Fitting a minibinder to a histidine phosphatase family protein

How does a small protein hold a surface that is partly greasy and partly charged? This site, on a histidine phosphatase family protein from Neptunomonas, sets methionine, alanine and leucine among acidic side chains and loop backbone. A binder has to cover the nonpolar atoms without stranding polar groups away from water. All structures and binding effects here are computed, and would take experiments to confirm.

The target: MRLLTLVRHAKSSWKDPDLTDYERPLNKRGRRDLPHAAQRCKAQLPPPDIIIASGAVRTWITATAIHQHFGLAVPLIEDDSLYLASAEAMAALLMGQSDHHVMLVGHNPGLTELVYALSGEALDKFPTSAILHLHLNLDDWADLHLDCGIISHFDYPKLHK

The 85-residue starting binder: SLFSDEEFEEKVKEFREKRDVFREKMEGDEDGSLDKDEMNKKFQEIRSIFKELKAGYDDEDPEQKQAFLEVAEEYLHIMRMHQSQ

Co-folded model of the target and the binder:
Amino acid sequence: MRLLTLVRHAKSSWKDPDLTDYERPLNKRGRRDLPHAAQRCKAQLPPPDIIIASGAVRTWITATAIHQHFGLAVPLIEDDSLYLASAEAMAALLMGQSDHHVMLVGHNPGLTELVYALSGEALDKFPTSAILHLHLNLDDWADLHLDCGIISHFDYPKLHK
Amino acid sequence: SLFSDEEFEEKVKEFREKRDVFREKMEGDEDGSLDKDEMNKKFQEIRSIFKELKAGYDDEDPEQKQAFLEVAEEYLHIMRMHQSQ
Repeated sequence: MRLLTLVRHAKSSWKDPDLTDYERPLNKRGRRDLPHAAQRCKAQLPPPDIIIASGAVRTWITATAIHQHFGLAVPLIEDDSLYLASAEAMAALLMGQSDHHVMLVGHNPGLTELVYALSGEALDKFPTSAILHLHLNLDDWADLHLDCGIISHFDYPKLHK
Repeated sequence: SLFSDEEFEEKVKEFREKRDVFREKMEGDEDGSLDKDEMNKKFQEIRSIFKELKAGYDDEDPEQKQAFLEVAEEYLHIMRMHQSQ
């Protein structure tokens, strides 16, 4: 069995037109929501063996906040193949992994599409700062396939308002 | 042990040759007459080559890593075709 945690980055800002998409910072809502989402992630989930995120500001800040709760022994890896990645690109990255529990911090719509591919669940929404945990029925990430897992946990800020 | 660049390139070529044969047979089967046991053996061969690539590519070499990710996407398509059989 393998464990997968999917995190959508915290909400970002479009206020500065001189920034690229890669550089967009969190907005006020994202900065408010992220510390609480990170704390809930630590409280509710088994620790990941590795955290992987693109270097885009919104994903990296999100991954860093979560990583702080799990500690320095957990590797935090920058991998730009996750930047605006499709479900297929995320699956390809996962197929190369060897760790038991992998956490990816990524972007929609790829995250929503990946959840559908792995679990058969068509989510109505995957909000910013959401955390979704899957149990995958495989011994090797190289055997990642359609309908190989189930959603065991899905959390997002609006549930706690 | 990790692949040299030449070993990696040869293994990728081997993967793609087997992938192409499998894909062409699956795409050409309009009447559903494919031998399912033969196709499963071909799929398992592709899977074995992919696992060798996974074990041997240098994930600190950007070129091997990028090529591995491309092969992994190609392999996903083959798995989807095989599962639809």

The binder docks through its second and third helices. From helix 2, Phe50 lies against the target's Met95 and Ala142, while Arg47, Lys51 and Lys54 pair with the target's Asp140 or Asp143. Helix 3 runs past target residues Glu88, Ala92 and Met95 to the loop around His145. Each variant is built on the current lead, the best design so far, and compared with it.

With Y75F/M79Y, the binder is predicted to hold the target far less firmly. Tyr75 originally touches the target's Met95, and Met79 its Asp143 and His145. Losing a hydroxyl or adding a rigid ring could upset that fit, but the variant has no reliable docked structure to show which.

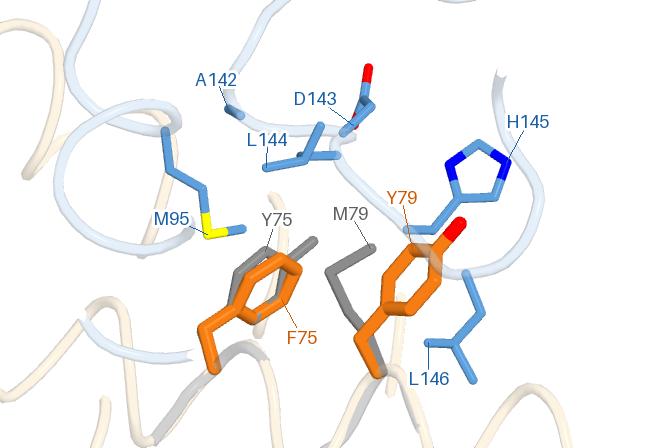
Y75F/M79Y, overlaid on the earlier pose near target Met95, Asp143 and His145, with old side chains gray, new ones orange and target residues blue. Here and below, any dashes link polar atoms that lie close in one sampled model; the text follows the consensus of the predictions, so the two can differ.

For D58Q/M79N/Q83H, predicted affinity improves, and this becomes the current lead. The smaller, polar Asn79 only grazes the target's Leu144 and His145. His83 gives up the faint contacts of Gln83, and loop position 58 has no lasting contact either way. The contacts do not explain the gain.

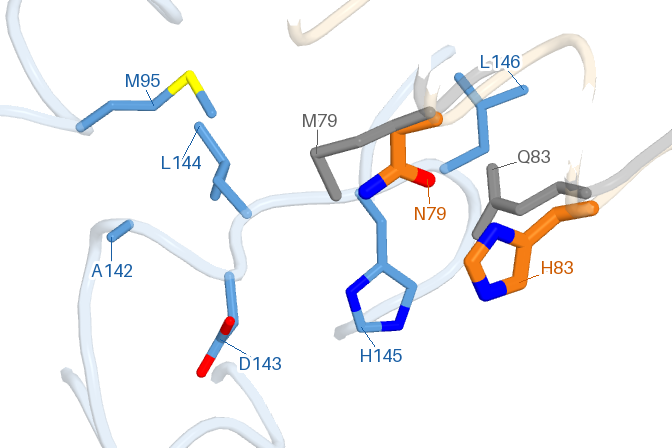
M79N and Q83H beside target Asp143, Leu144, His145 and Leu146.

If R47I/H77E/N79M is engineered in, the target is expected to find a much looser partner. No convincing complex emerges. Isoleucine cannot replace Arg47's salt bridge to the target's Asp143, and Glu77, at a position with no stable contact, adds negative charge near an acidic site. Either could matter, as could restoring Met79.

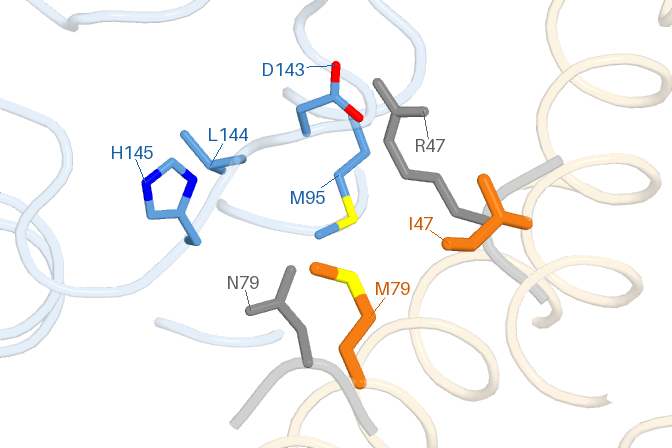
R47I and N79M with target Asp143, Leu144 and His145.

With K65E, the modelled hold is far weaker, and the binder's placement becomes uncertain. Lys65 forms a salt bridge with the target's Asp79, so this single change probably turns attraction into repulsion.

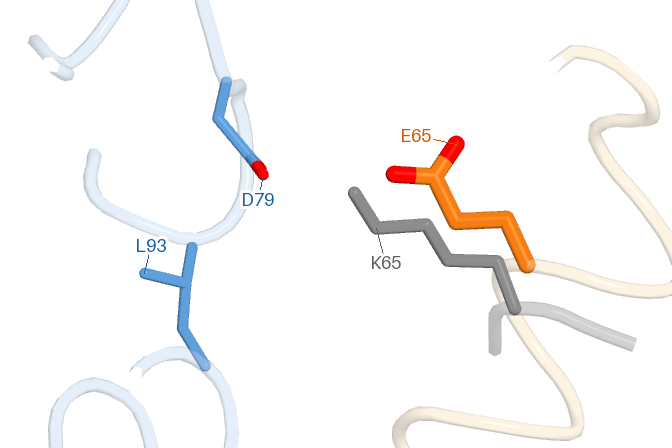
K65E beside target Asp79 and Leu93.

Predicted affinity for F50H/F68M falls far below the current lead's, with no dependable pose. Phe50 covers the target's Met95 and Ala142, and Phe68 lies over its Gly96. Flat, nonpolar rings suit such spots, where small residues leave room to approach. Histidine is more polar and methionine more flexible, though their effects cannot be separated here.

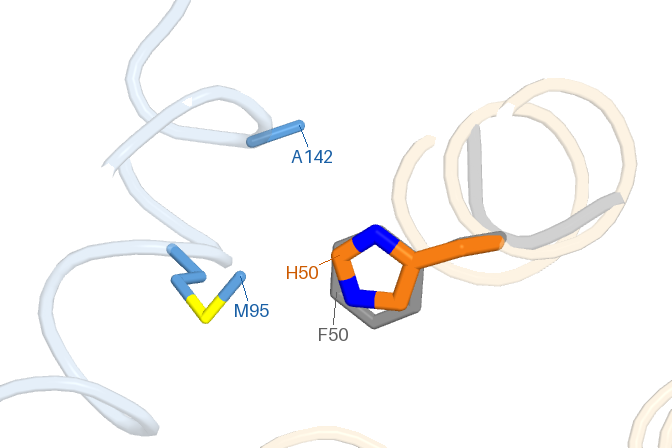
F50H, overlaid on the earlier pose, with target Met95 and Ala142.

Build in E73D, and the target is predicted to meet a far looser partner. Glu73 rests against the target's Glu88, while the Asp73 variant cannot be placed with confidence. Aspartate keeps the charge on a shorter stalk, so it may offer less nonpolar contact, and it is also a poorer helix former.

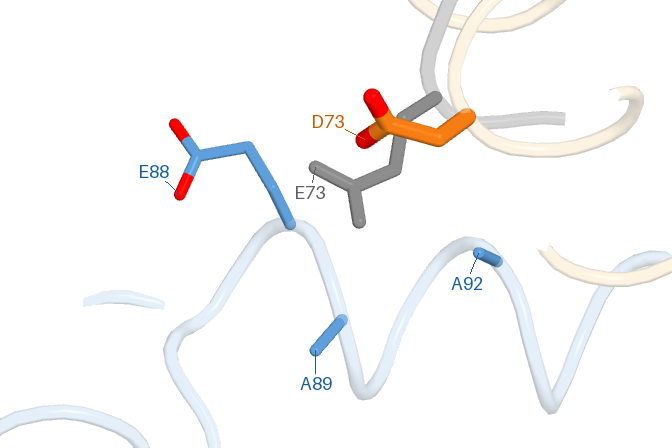
E73D facing target Glu88, Ala89 and Ala92.

With A72V/R80A, the binder is expected to grip much less firmly, and its docking is unresolved. Ala72 sits against the target's Ala92, where a branched valine may not fit. Alanine at 80 also removes arginine's salt bridge to the target's Glu88 and its contact with Leu146.

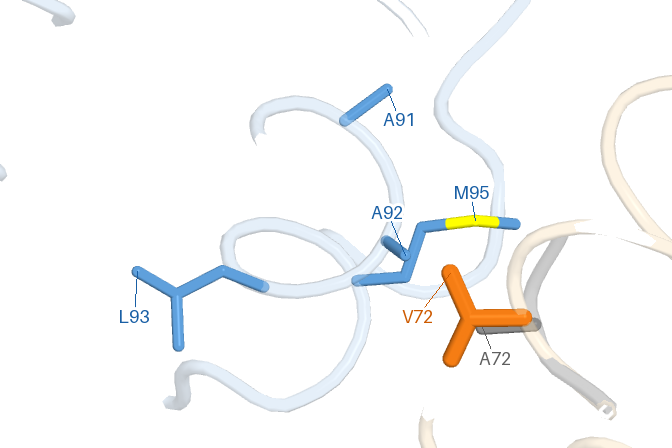
A72V, overlaid on the earlier pose, near target Ala91, Ala92 and Met95.

For A72G alone, computed affinity diminishes. The binder still docks, but Gly72 merely brushes the target's Ala92 and Met95. Alanine's methyl group seems to fill a small space against Ala92, and glycine may also loosen the helix.

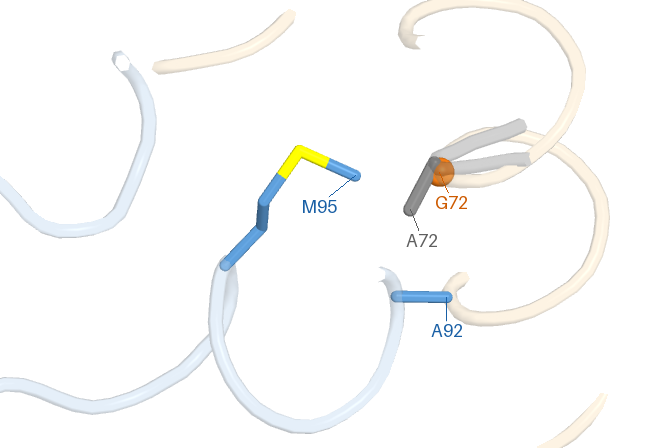
A72G opposite target Ala92 and Met95.

If F68H/R80K is introduced, the target should find a far looser partner, according to the prediction. Histidine puts a polar ring where Phe68 covers the target's Gly96. Lysine keeps Arg80's charge but may not reproduce its contacts with the target's Glu88 and Leu146. With no trustworthy pose, the cause stays open, although both variants that replace Phe68 fare poorly.

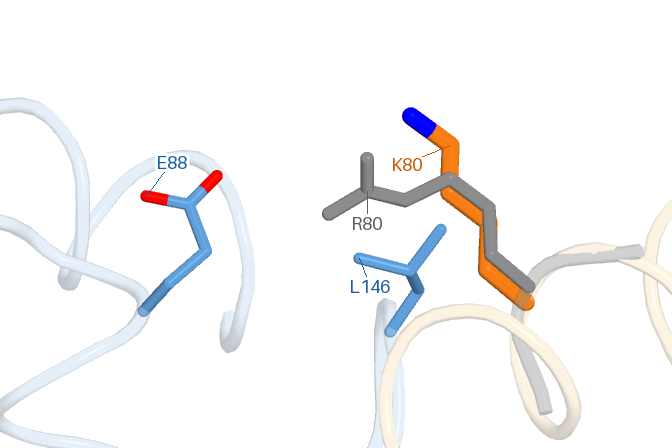
R80K, overlaid on the earlier pose, with target Glu88 and Leu146.

With K54T/N79F, the predicted hold is much weaker, and no clear binding mode remains. Lys54 does several jobs on the target: it hydrogen-bonds to the backbone of Met95 and Gln97, leans on Met95 and Gly96, and pairs with Asp140. Threonine is uncharged and probably too short for this. Phe79 meanwhile brings bulk to a spot that asparagine touches lightly.

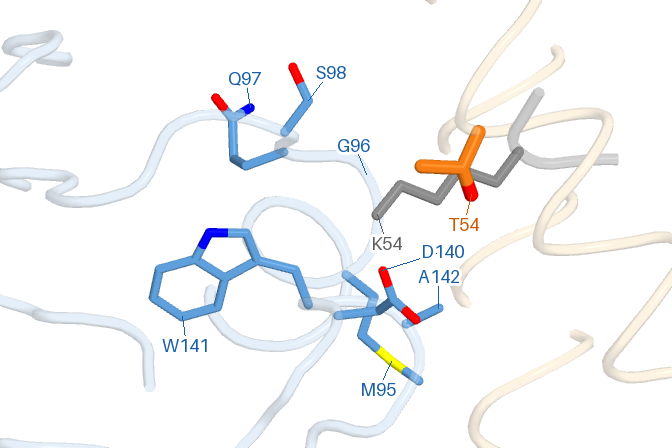
K54T with target Met95, Gly96, Gln97 and Asp140.

Affinity for Y57R/E73K/H83Q is computed to drop, despite new contacts. Where Tyr57 grazes the target's Gly96, Arg57 hydrogen-bonds to its backbone. Lys73 extends its contact from the target's Glu88 to Ala89 and Ala92, and Gln83 reaches His145 and the Leu146 backbone. The binder's Arg80 loses its salt bridge to Glu88, but it is unclear whether that explains the drop.

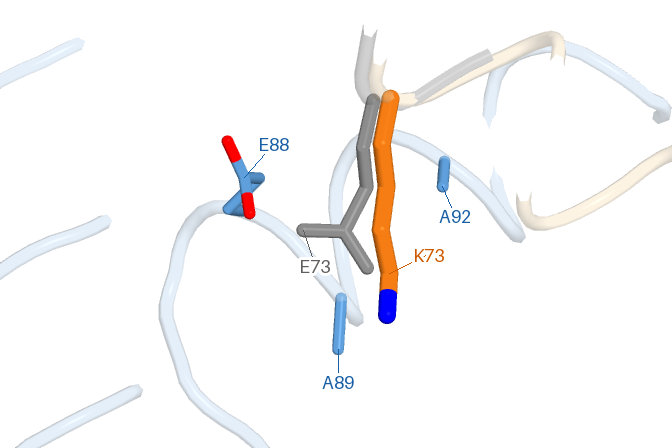
E73K facing target Glu88, Ala89 and Ala92.

Engineer in Y75M, and the target is predicted to gain a tighter partner, making this the current lead. Like tyrosine, Met75 presses on the target's Met95. Elsewhere, the binder's Asn79 gains a hydrogen bond to the target's Ala142 backbone, and His83 settles against His145. The slimmer, flexible side chain may let helix 3 seat better. The gain comes even though Lys51 and Arg80 lose their salt bridges to the target's Asp143 and Glu88, respectively.

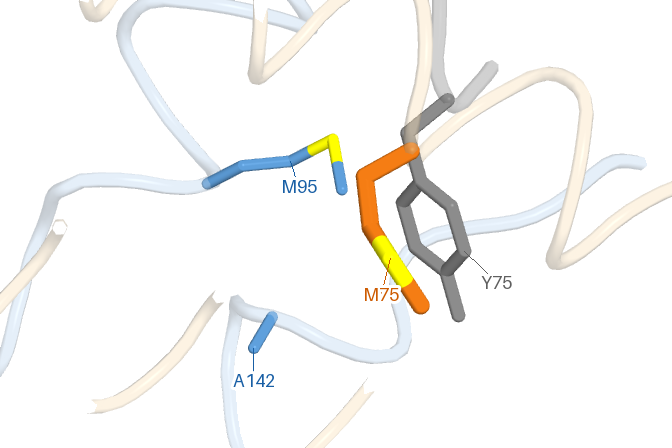
Y75M beside target Met95 and Ala142.

With E73V/R80T, the binder is predicted to hold far more firmly, and both changes join the current lead. Val73 keeps the contact with the target's Glu88 without setting acid against acid. Thr80 still touches the target's Leu146 and adds a hydrogen bond to its backbone. The binder's Leu76 now reaches His145, and its His77 hydrogen-bonds to Glu88. Less repulsion and a closer fit are plausible reasons, but neither change is tested alone.

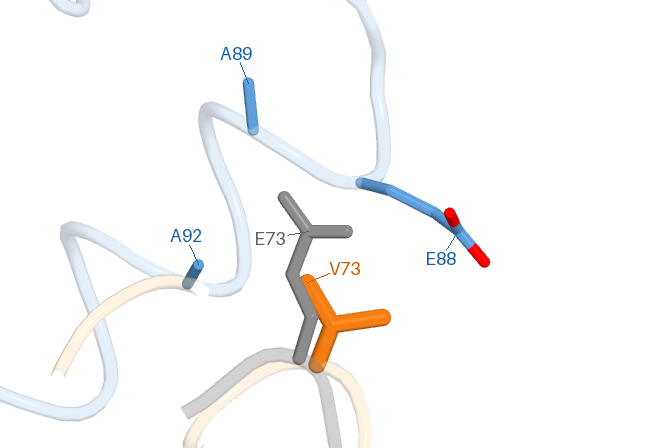
E73V facing target Glu88, Ala89 and Ala92.

For F50M/L76M/H83Q, modelled affinity declines sharply. Met50 makes only glancing contact with the target's Met95 and Ala142, which Phe50 covers. Met76 touches the target's Ala91 and Met95 but loses leucine's contacts with Leu144 and His145. Gln83 keeps the His145 contact, so thinner packing at 50 and 76 is the likelier cause.

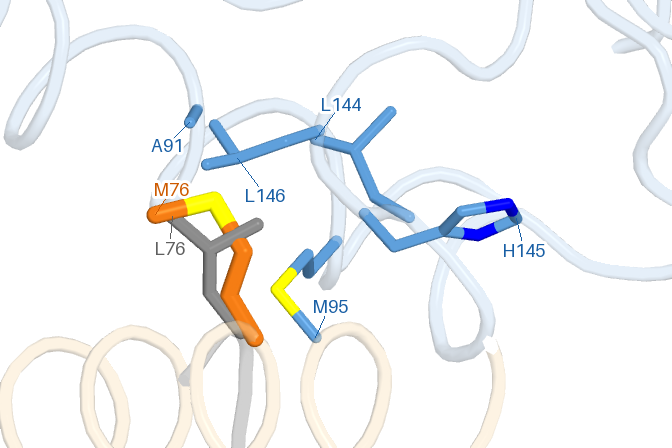
L76M among target Ala91, Met95, Leu144 and His145.

If L69A/L76R goes in, the target is expected to find a much looser partner. Ala69 hardly reaches the target's Ala92, on which Leu69 rests. Arg76 gains a salt bridge to the target's Glu88 and keeps Met95 and Leu144, but loses His145. The new ion pair apparently cannot make up for the lost nonpolar packing.

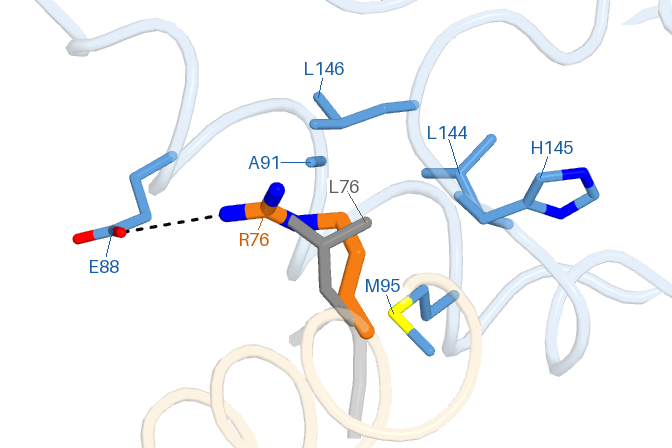
L76R among target Glu88, Met95, Leu144 and His145.

The best design overall carries D58Q/E73V/Y75M/M79N/R80T/Q83H. It is predicted to bind far better than the starting binder, with a confidently modelled interface.

Its sequence: SLFSDEEFEEKVKEFREKRDVFREKMEGDEDGSLDKDEMNKKFQEIRSIFKELKAGYQDEDPEQKQAFLEVAVEMLHINTMHHSQ

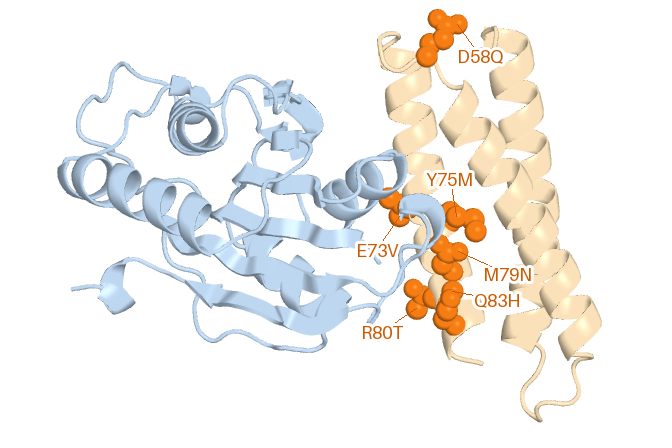
The final complex, with the target pale blue, the binder pale orange and the changed side chains as orange spheres.

For this target, the predictions favor a nonpolar center over its Ala92, Met95 and Gly96: phenylalanine at binder positions 50 and 68, leucine at 69 and 76, a small alanine at 72 and a flexible methionine at 75. Around that center they favor long, positive side chains, with Arg47, Lys51, Lys54 and Lys65 meeting the target's Asp143, Asp140 and Asp79. Near the target's Glu88, the preferred arrangement is an uncharged Val73 and a hydrogen bond from His77. Along the target's Ala142 to Leu146, it is the short, polar Asn79 and Thr80 bonding to backbone, with His83 against His145.

The clearest things to avoid, each tested singly, are glutamate at binder position 65, aspartate at 73 and glycine at 72. Combined changes also caution against replacing the central phenylalanines and leucines, shortening Arg47 or Lys54, or putting a ring at 79. An extra salt bridge or hydrogen bond does not by itself ensure better predicted binding.